# Single-residue edits to a nanobody against CheY

The target was the chemotaxis protein CheY from Rhodobacterales, a response regulator of the kind that relays signals to the flagellar motor.

Target sequence: MIPTFVVDDVASDRYIARRRLTKNGHFHPIRESADGTEFLERFFATDRPAPDKDTPPELILLDINMPELDGFETIEELKRRRSAADADKQVVALFSSSDNERDQERSQLSGVVEHFFTKPISDAAIEEILETYRARGYL

Starting nanobody (VHH): EVQLVESGGGLVQAGGSLRLSCAASGSTSRILFMGWYRQAPGKQRVVVASIFASGAPFYSNSVKGRFTISRDNAKNTVYLQMNSLKPEDTAVYYCWLYQGRGKEYWGQGTQVTVSS

In silico complex, binder last:
């Protein structure tokens, strides 16, 4: 089961993502945040138990356009705060309202974004994510 | 439009303690993060600790359990209590404040040297 964090300021988009991920059946638990700062606080909470070594990397589904701290700023803070030992413990997928070339290039240059999709999340996008986990030996 | 003034650095023996402070002035009405980075000679500047707007702390793994960050909102001042200091903690410590949308501010840095 792939632990998942859905980060998006639009409640309907979070609902669609949760529903489709739940129907797929590979994603549990599914956490949600309405903004990047809440996500960072919860993701780096000091009281979390050590992860099981067999647990798949956490999937982070991250909207680009968010107030205060956008998706790219959120990724930069994730990179700054995680240890080198934890760098391979996440899979980051960005979601955008449009498929523009600037955002695609920026996501590739981040060095951490593995997927760039348009909203809403589709079954095809979910299958691409699952292929990443299969390639890493988790499915 | 934000100025950060650090104090409290110095030379200390391993196992000792120091307390850093950083006062923010200027346009400080919206702060997402406030905290400390450090840069050892020949290395990159890396995060040490920060405080979220909620007041929740973040600590890098290298300082958890030894350092404590706190914030006085009335004074716009952040403190870093550094206990059980090790030679590996030797670095220039920079106060950091982030207001979002690329508005990031740094102090001038204060040297912390931990001798064995």
């Amino acid at each position: 089961m792939i632990p998942t964090f859905v980060v998006d300021d639009v409640a309907s988009d979070r609902y669609i993502a949760r529903r489709r991920l739940t129907k797929n059946g590979h994603f549990h638990p599914i956490r949600e945040s309405a903004d990047g700062t809440e996500f960072l606080e919860r993701f780096f909470a000091t009281d979390r138990p050590a992860p099981d070594k067999d647990t798949p990397p956490e999937l982070i589904l991250l909207d680009i356009n968010m107030p205060e701290l956008d998706g790219f700023e959120t990724i930069e803070e994730l990179k700054r705060r995680r240890s080198a030992a934890d760098a391979d413990k996440q899979v980051v997928a960005l979601f955008s309202s449009s498929d523009n070339e600037r955002d695609q290039e920026r996501s590739q240059l981040s060095g951490v974004v593995e997927h760039f999709f348009t909203k809403p999340i589709s079954d095809a996008a979910i299958e691409e994510i699952l292929e990443t986990y299969r390639a890493r030996g988790y499915l | 439009e934000v100025q950060l003034v650090e104090s409290g650095g110095g030379l200390v023996q391993a196992g000792g303690s120091l307390r850093l402070s950083c006062a923010a002035s200027g346009s400080t009405s919206r702060i997402l993060f406030m905290g400390w980075y450090r840069q050892a000679p020949g290395k990159q500047r890396v995060v040490v600790a920060s405080i979220f707007a909620s007041g929740a702390p973040f600590y890098s793994n290298s300082v958890k359990g030894r350092f404590t960050i706190s914030r006085d909102n009335a004074k716009n001042t952040v403190y870093l209590q550094m206990n059980s200091l090790k030679p590996e903690d030797t670095a220039v410590y920079y106060c950091w404040l982030y207001q979002g949308r690329g508005k990031e501010y740094w102090g001038q840095g204060t040297q912390v040297t931990v001798s064995s």

Residues were numbered sequentially along each chain, not by an antibody scheme. The site on the target comprised helical residues Thr37, Leu40, Glu41, Phe44, Glu73, Glu77, Arg80 and Arg81, together with loop residues Thr46, Glu68, Leu69 and Ser83.

All structures and effects described here came from computation, and none was measured experimentally. Each design carried one edit to the best binder so far, termed the reference, and was compared with it.

## The CDR1 edge

The first design carried p.Arg30Lys, at an arginine that only grazed target Glu68. Under this edit, predicted affinity did not move appreciably, and the reference was kept. The lysine made no lasting contact with the target, so the exchange probably had little to disturb.

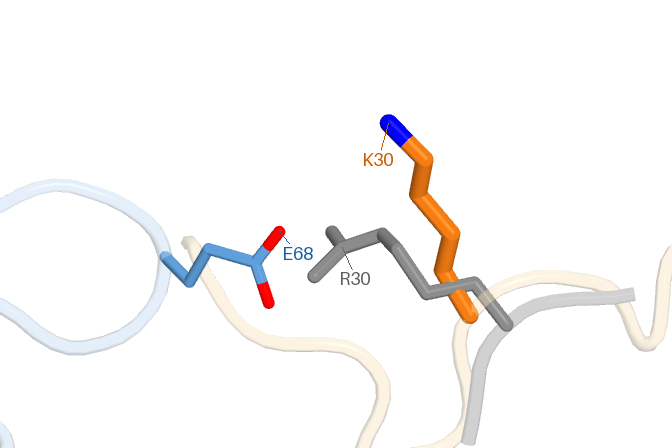
Binder edit p.Arg30Lys near target Glu68, with the old side chain in gray, the new one in orange and the target in blue. These views use one predicted model apiece and draw its polar contacts as dashes; the text counts only contacts that most of the models share.

The edit p.Thr28Val replaced a threonine that had no persistent target contact. Set against the reference, the variant was indistinguishable in predicted binding and was not retained. Valine likewise stayed clear of the target, which likely explained the neutral result, although binder Tyr98 gained a packing contact with target Glu73.

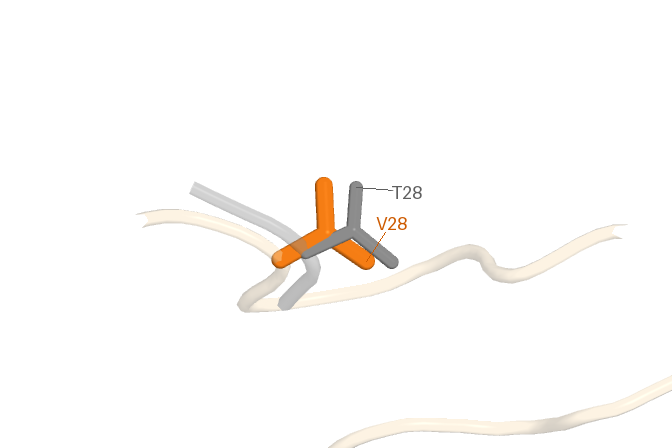
Binder edit p.Thr28Val, with no target residue close enough to be drawn.

## CDR3 and CDR1 around target Leu69

In CDR3, p.Tyr98Arg replaced a tyrosine that lay against target Leu69 and hydrogen-bonded to target Glu73. With this edit, the complex was predicted to form far more readily, and the design became the reference.

The arginine formed salt bridges with target Glu73, Glu76 and Glu77. A long, positive side chain appeared to suit this acidic cluster, despite the like charge of target Arg80 nearby. Binder Phe33 also gained contact with target Leu40, and binder Phe52 with target Thr37. Binder Arg101 exchanged its backbone hydrogen bond to target Glu73 for one with the backbone of target Glu68.

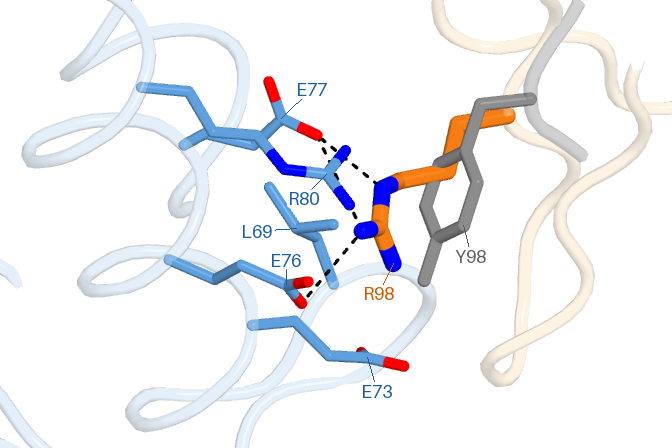
Binder edit p.Tyr98Arg with target Leu69, Glu73, Glu76, Glu77 and Arg80.

In CDR1, p.Phe33Leu removed a ring that touched target Thr37, Leu40, Leu69 and Glu77. Computed affinity fell sharply, and the edit was discarded. The variant could not be placed reliably on the target. Leucine, though hydrophobic, may have been too small to span the surface covered by the ring.

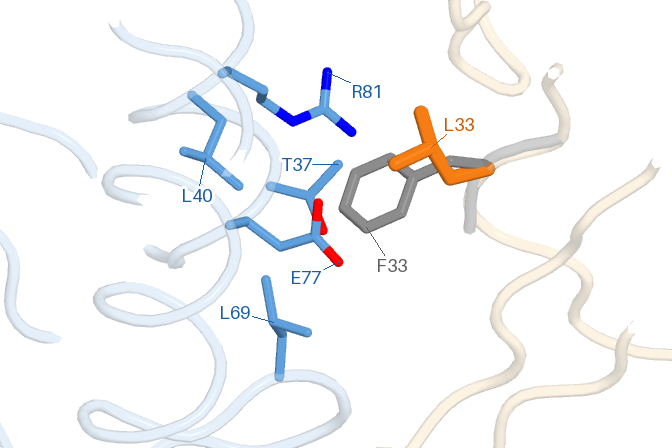
Binder edit p.Phe33Leu, laid onto the reference pose, with target Thr37, Leu40, Leu69, Glu77 and Arg81.

## CDR2 between target Thr37 and Arg81

The edit p.Ser50Phe replaced a serine hydrogen-bonded to target Arg81. The variant's predicted binding was far inferior to that of the reference, which remained in place. No dependable binding arrangement emerged. Phenylalanine could not make the serine's hydrogen bond, and its bulk plausibly crowded the arginine.

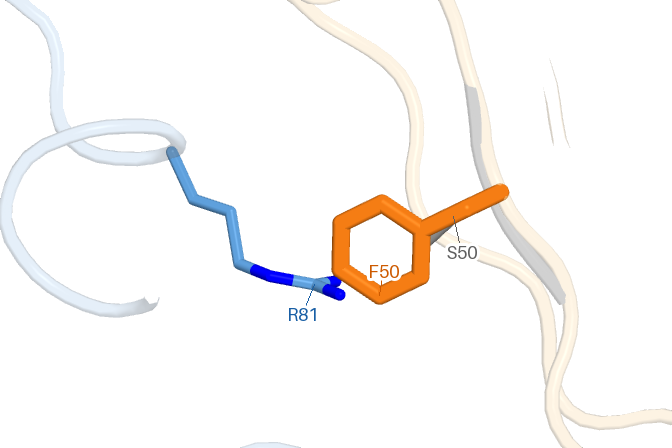
Binder edit p.Ser50Phe, laid onto the reference pose, with target Arg81.

The next design carried p.Phe52His, at a ring resting on target Thr37, Leu40 and Glu41. Its complex was expected to form far less readily, and it was set aside. The position of the binder on the target was left uncertain. Histidine is aromatic but smaller and more polar, so a ring alone was apparently insufficient.

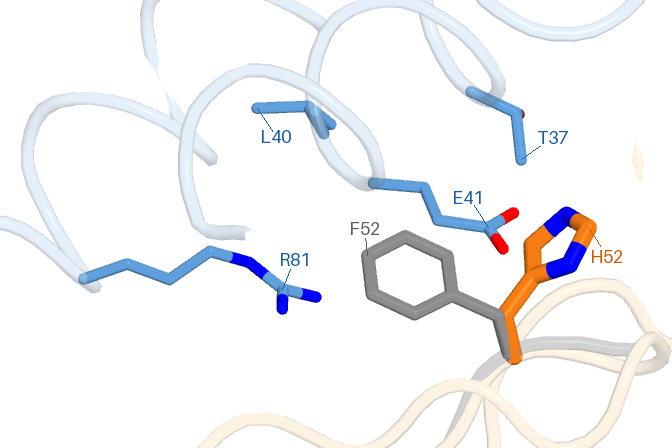
Binder edit p.Phe52His, laid onto the reference pose, with target Thr37, Leu40, Glu41 and Arg81.

With p.Phe52Met, the same phenylalanine gave way to a flexible hydrophobic chain. Predicted affinity moved steeply downward, and the reference stood. Methionine touched target Thr37 and Glu41 but not Leu40. Binder Phe33 lost contact with target Leu40 and Glu77, and binder Ser54 lost its hydrogen bond to target Glu41, although binder Tyr37 gained packing against target Arg80. The broad phenyl ring may therefore have supported its neighbours as well.

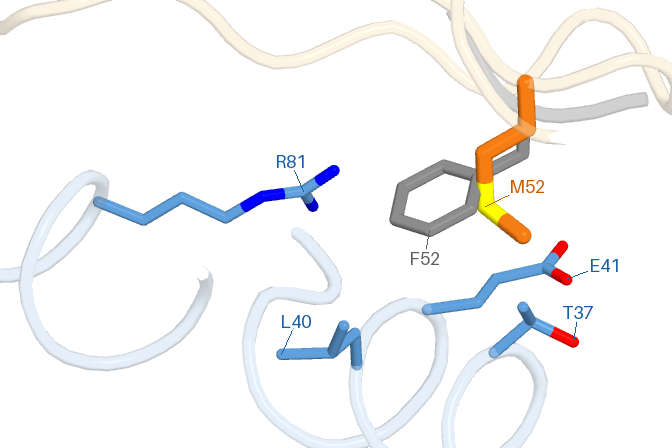
Binder edit p.Phe52Met with target Thr37, Leu40, Glu41 and Arg81.

The edit p.Ser50Asp put an acid in place of the serine bonded to target Arg81. Compared with the reference, modelled binding was about equal, and serine was kept. Aspartate formed a salt bridge with target Arg81, while binder Arg98 lost its bridge to target Glu73. These changes may have offset each other, and the position seemed to accept small polar residues, whether neutral or acidic.

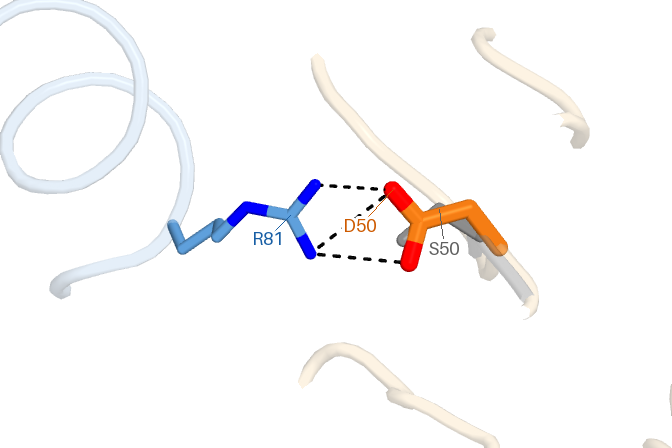
Binder edit p.Ser50Asp with target Arg81.

## CDR3 and CDR2 along the target helices

In CDR3, p.Trp96Glu replaced a tryptophan that leaned on target Glu77. The complex was predicted to form more readily, and this design became the reference, now carrying p.Trp96Glu + p.Tyr98Arg.

The glutamate formed a salt bridge with target Arg80, although it also lay near the like charge of target Glu77. Binder Tyr37 gained packing against target Arg80, and binder Arg98 against target Leu69, whereas binder Phe33 lost contact with target Thr37, Leu40 and Leu69. Pairing with the arginine presumably helped to outweigh these losses.

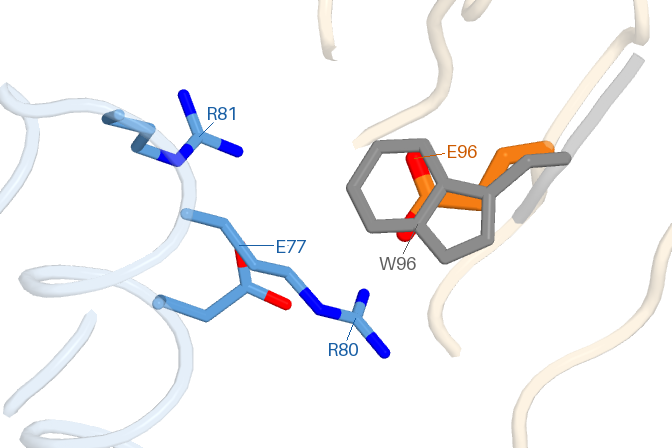
Binder edit p.Trp96Glu with target Glu77, Arg80 and Arg81.

In CDR2, p.Phe58Val shortened a side chain that contacted target Phe44 and Arg81. Under this edit, computed affinity moved downward, and the design was dropped. Valine retained only the Phe44 contact. Binder Val47 came to touch target Arg81, but binder Tyr37 lost its hydrogen bond to target Arg80. An aromatic face, able to lie against both a phenyl ring and an arginine, was probably the better fit.

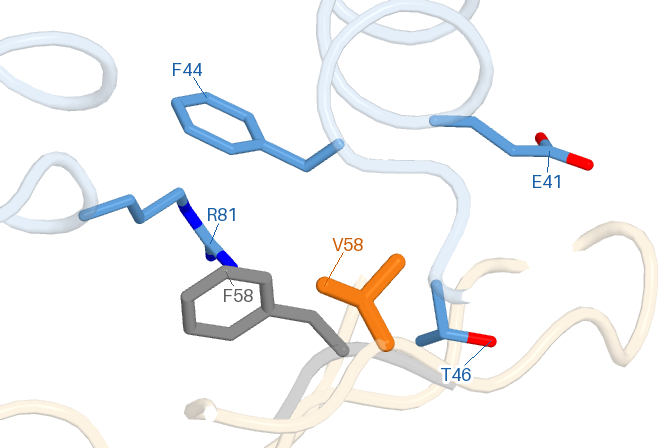
Binder edit p.Phe58Val with target Glu41, Phe44, Thr46 and Arg81.

The edit p.Arg98Asp replaced the arginine that touched target Leu69, bridged to target Glu73 and Glu77, and lay near target Arg80. Predicted binding proved far inferior, and the reference was unchanged. The binder adopted a different pose, in which the aspartate paired with target Arg18 and Arg31, outside the original site. Repulsion from the acidic cluster likely disfavoured the earlier arrangement.

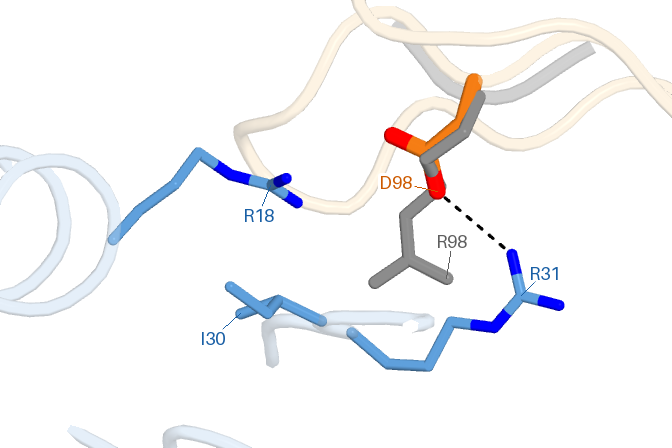
Binder edit p.Arg98Asp, with the old binder laid onto the new pose, beside target Arg18, Ile30 and Arg31.

In CDR2, p.Ser54Asp replaced a serine hydrogen-bonded to target Glu41. The complex was expected to form much less readily, so the edit was not adopted. No trustworthy placement of the binder was obtained. Aspartate presumably substituted a repelling charge for a hydrogen-bond donor; at position 50, the same exchange had faced an arginine instead.

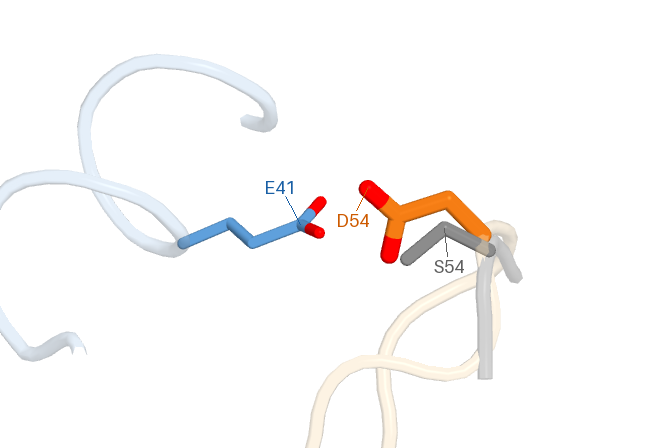
Binder edit p.Ser54Asp, laid onto the reference pose, with target Glu41.

The edit p.Arg98Tyr tested the starting residue alongside binder Glu96, in place of the arginine paired with target Glu73 and Glu77. Predicted affinity declined, and arginine was retained. Tyrosine touched target Leu69 and hydrogen-bonded to target Glu73 but could form no salt bridges. Contact with target Thr37 passed from binder Phe52 to binder Leu32. The results at position 98 were consistent with a preference for positive over neutral, and neutral over negative.

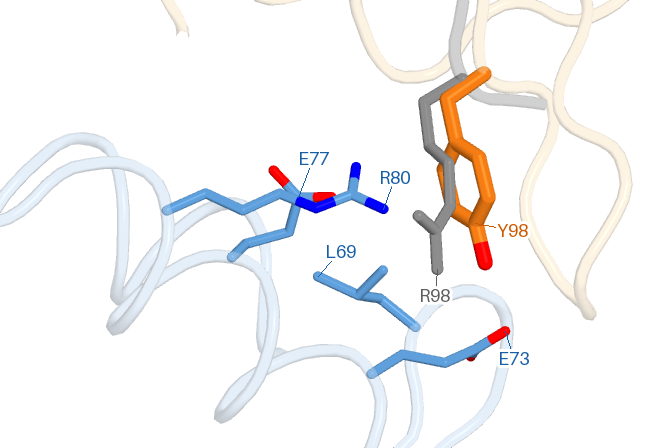
Binder edit p.Arg98Tyr with target Leu69, Glu73, Glu77 and Arg80.

## Contacts across the three CDRs

In CDR1, p.Arg30Lys was applied to the current reference, in which the arginine formed a salt bridge with target Glu68. The two were indistinguishable in predicted binding, and the reference was kept. Lysine only brushed the glutamate, suggesting that this peripheral bridge contributed little.

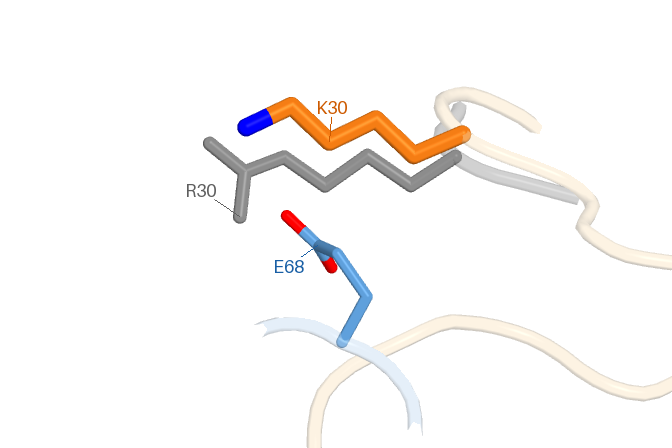
Binder edit p.Arg30Lys with target Glu68.

In CDR2, p.Phe52Leu put a branched aliphatic residue in place of the ring on target Thr37, Leu40 and Glu41. The modelled complex formed far less readily, and the design was discarded. Leucine reached only target Glu41. Binder Leu32 gained contact with target Thr37, but polar links were lost from binder Tyr37, Ser54 and Arg98 to target Arg80, Glu41 and Glu73, respectively. As with methionine, hydrophobicity without the ring's shape seemed inadequate.

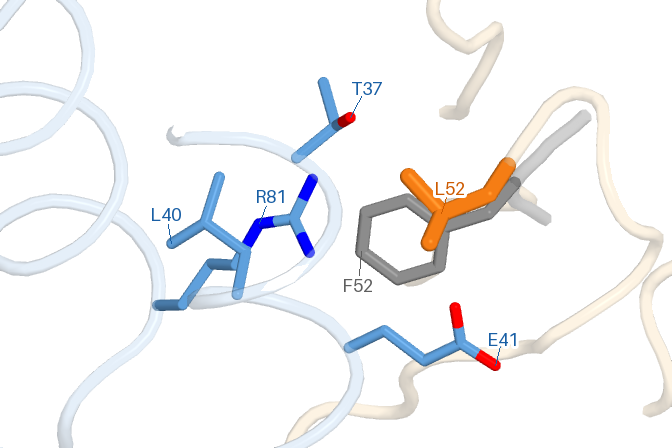
Binder edit p.Phe52Leu with target Thr37, Leu40, Glu41 and Arg81.

In CDR3, p.Glu104Lys reversed the charge of a residue that bridged to target Arg80 and lay near target Glu77. Computed affinity moved downward, and glutamate was kept. The lysine placed a positive charge beside target Arg80, and binder Arg98 lost contact with target Leu69. Replacing an attraction with a repulsion was the likely cause.

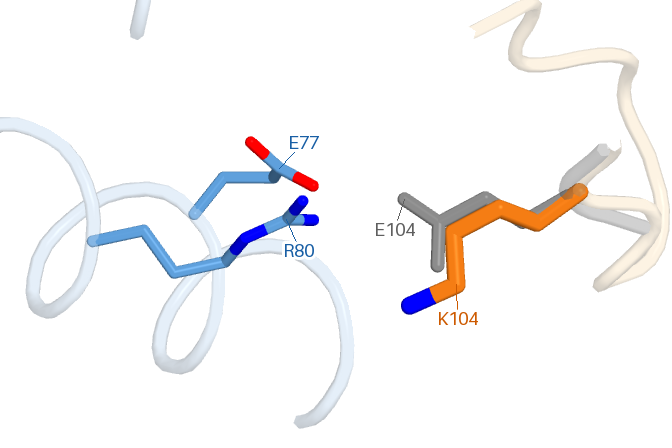
Binder edit p.Glu104Lys with target Glu77 and Arg80.

## The resulting interface

The best design overall carried p.Trp96Glu + p.Tyr98Arg. Its predicted binding far exceeded that of the starting nanobody, and its interface was modelled with confidence.

Final sequence: EVQLVESGGGLVQAGGSLRLSCAASGSTSRILFMGWYRQAPGKQRVVVASIFASGAPFYSNSVKGRFTISRDNAKNTVYLQMNSLKPEDTAVYYCELRQGRGKEYWGQGTQVTVSS

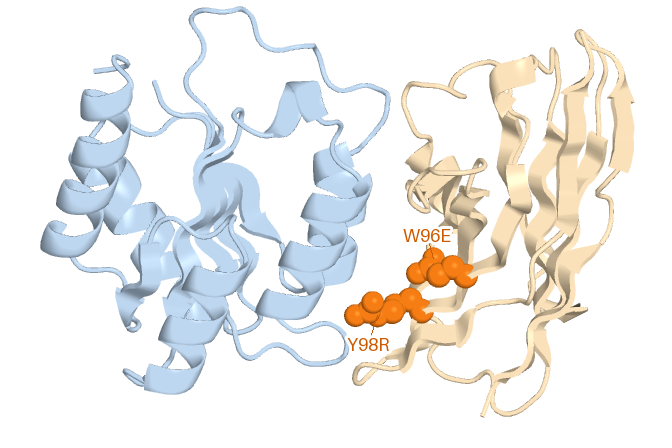
The final complex, with the target in pale blue, the binder in pale orange and the side chains that differ from the start as orange spheres.

The predictions favoured a CDR3 matched to the target's local charges: arginine at binder position 98 facing target Glu73 and Glu77, and glutamates at binder positions 96 and 104 facing target Arg80. They also favoured phenylalanine at binder position 52 over target Thr37, Leu40 and Glu41, and at 58 against target Phe44 and Arg81. Phenylalanine was preferred at binder position 33 too, although it was tested only before p.Trp96Glu reduced its contacts.

Small polar residues suited the remaining CDR2 positions tested, with serine or aspartate at 50 beside target Arg81 and serine at 54 beside target Glu41. Binder positions 28 and 30 tolerated the conservative edits tried. The predictions argued against smaller replacements for the phenylalanines, a bulky residue at 50, an acid at 54 or 98, and a positive charge at 104.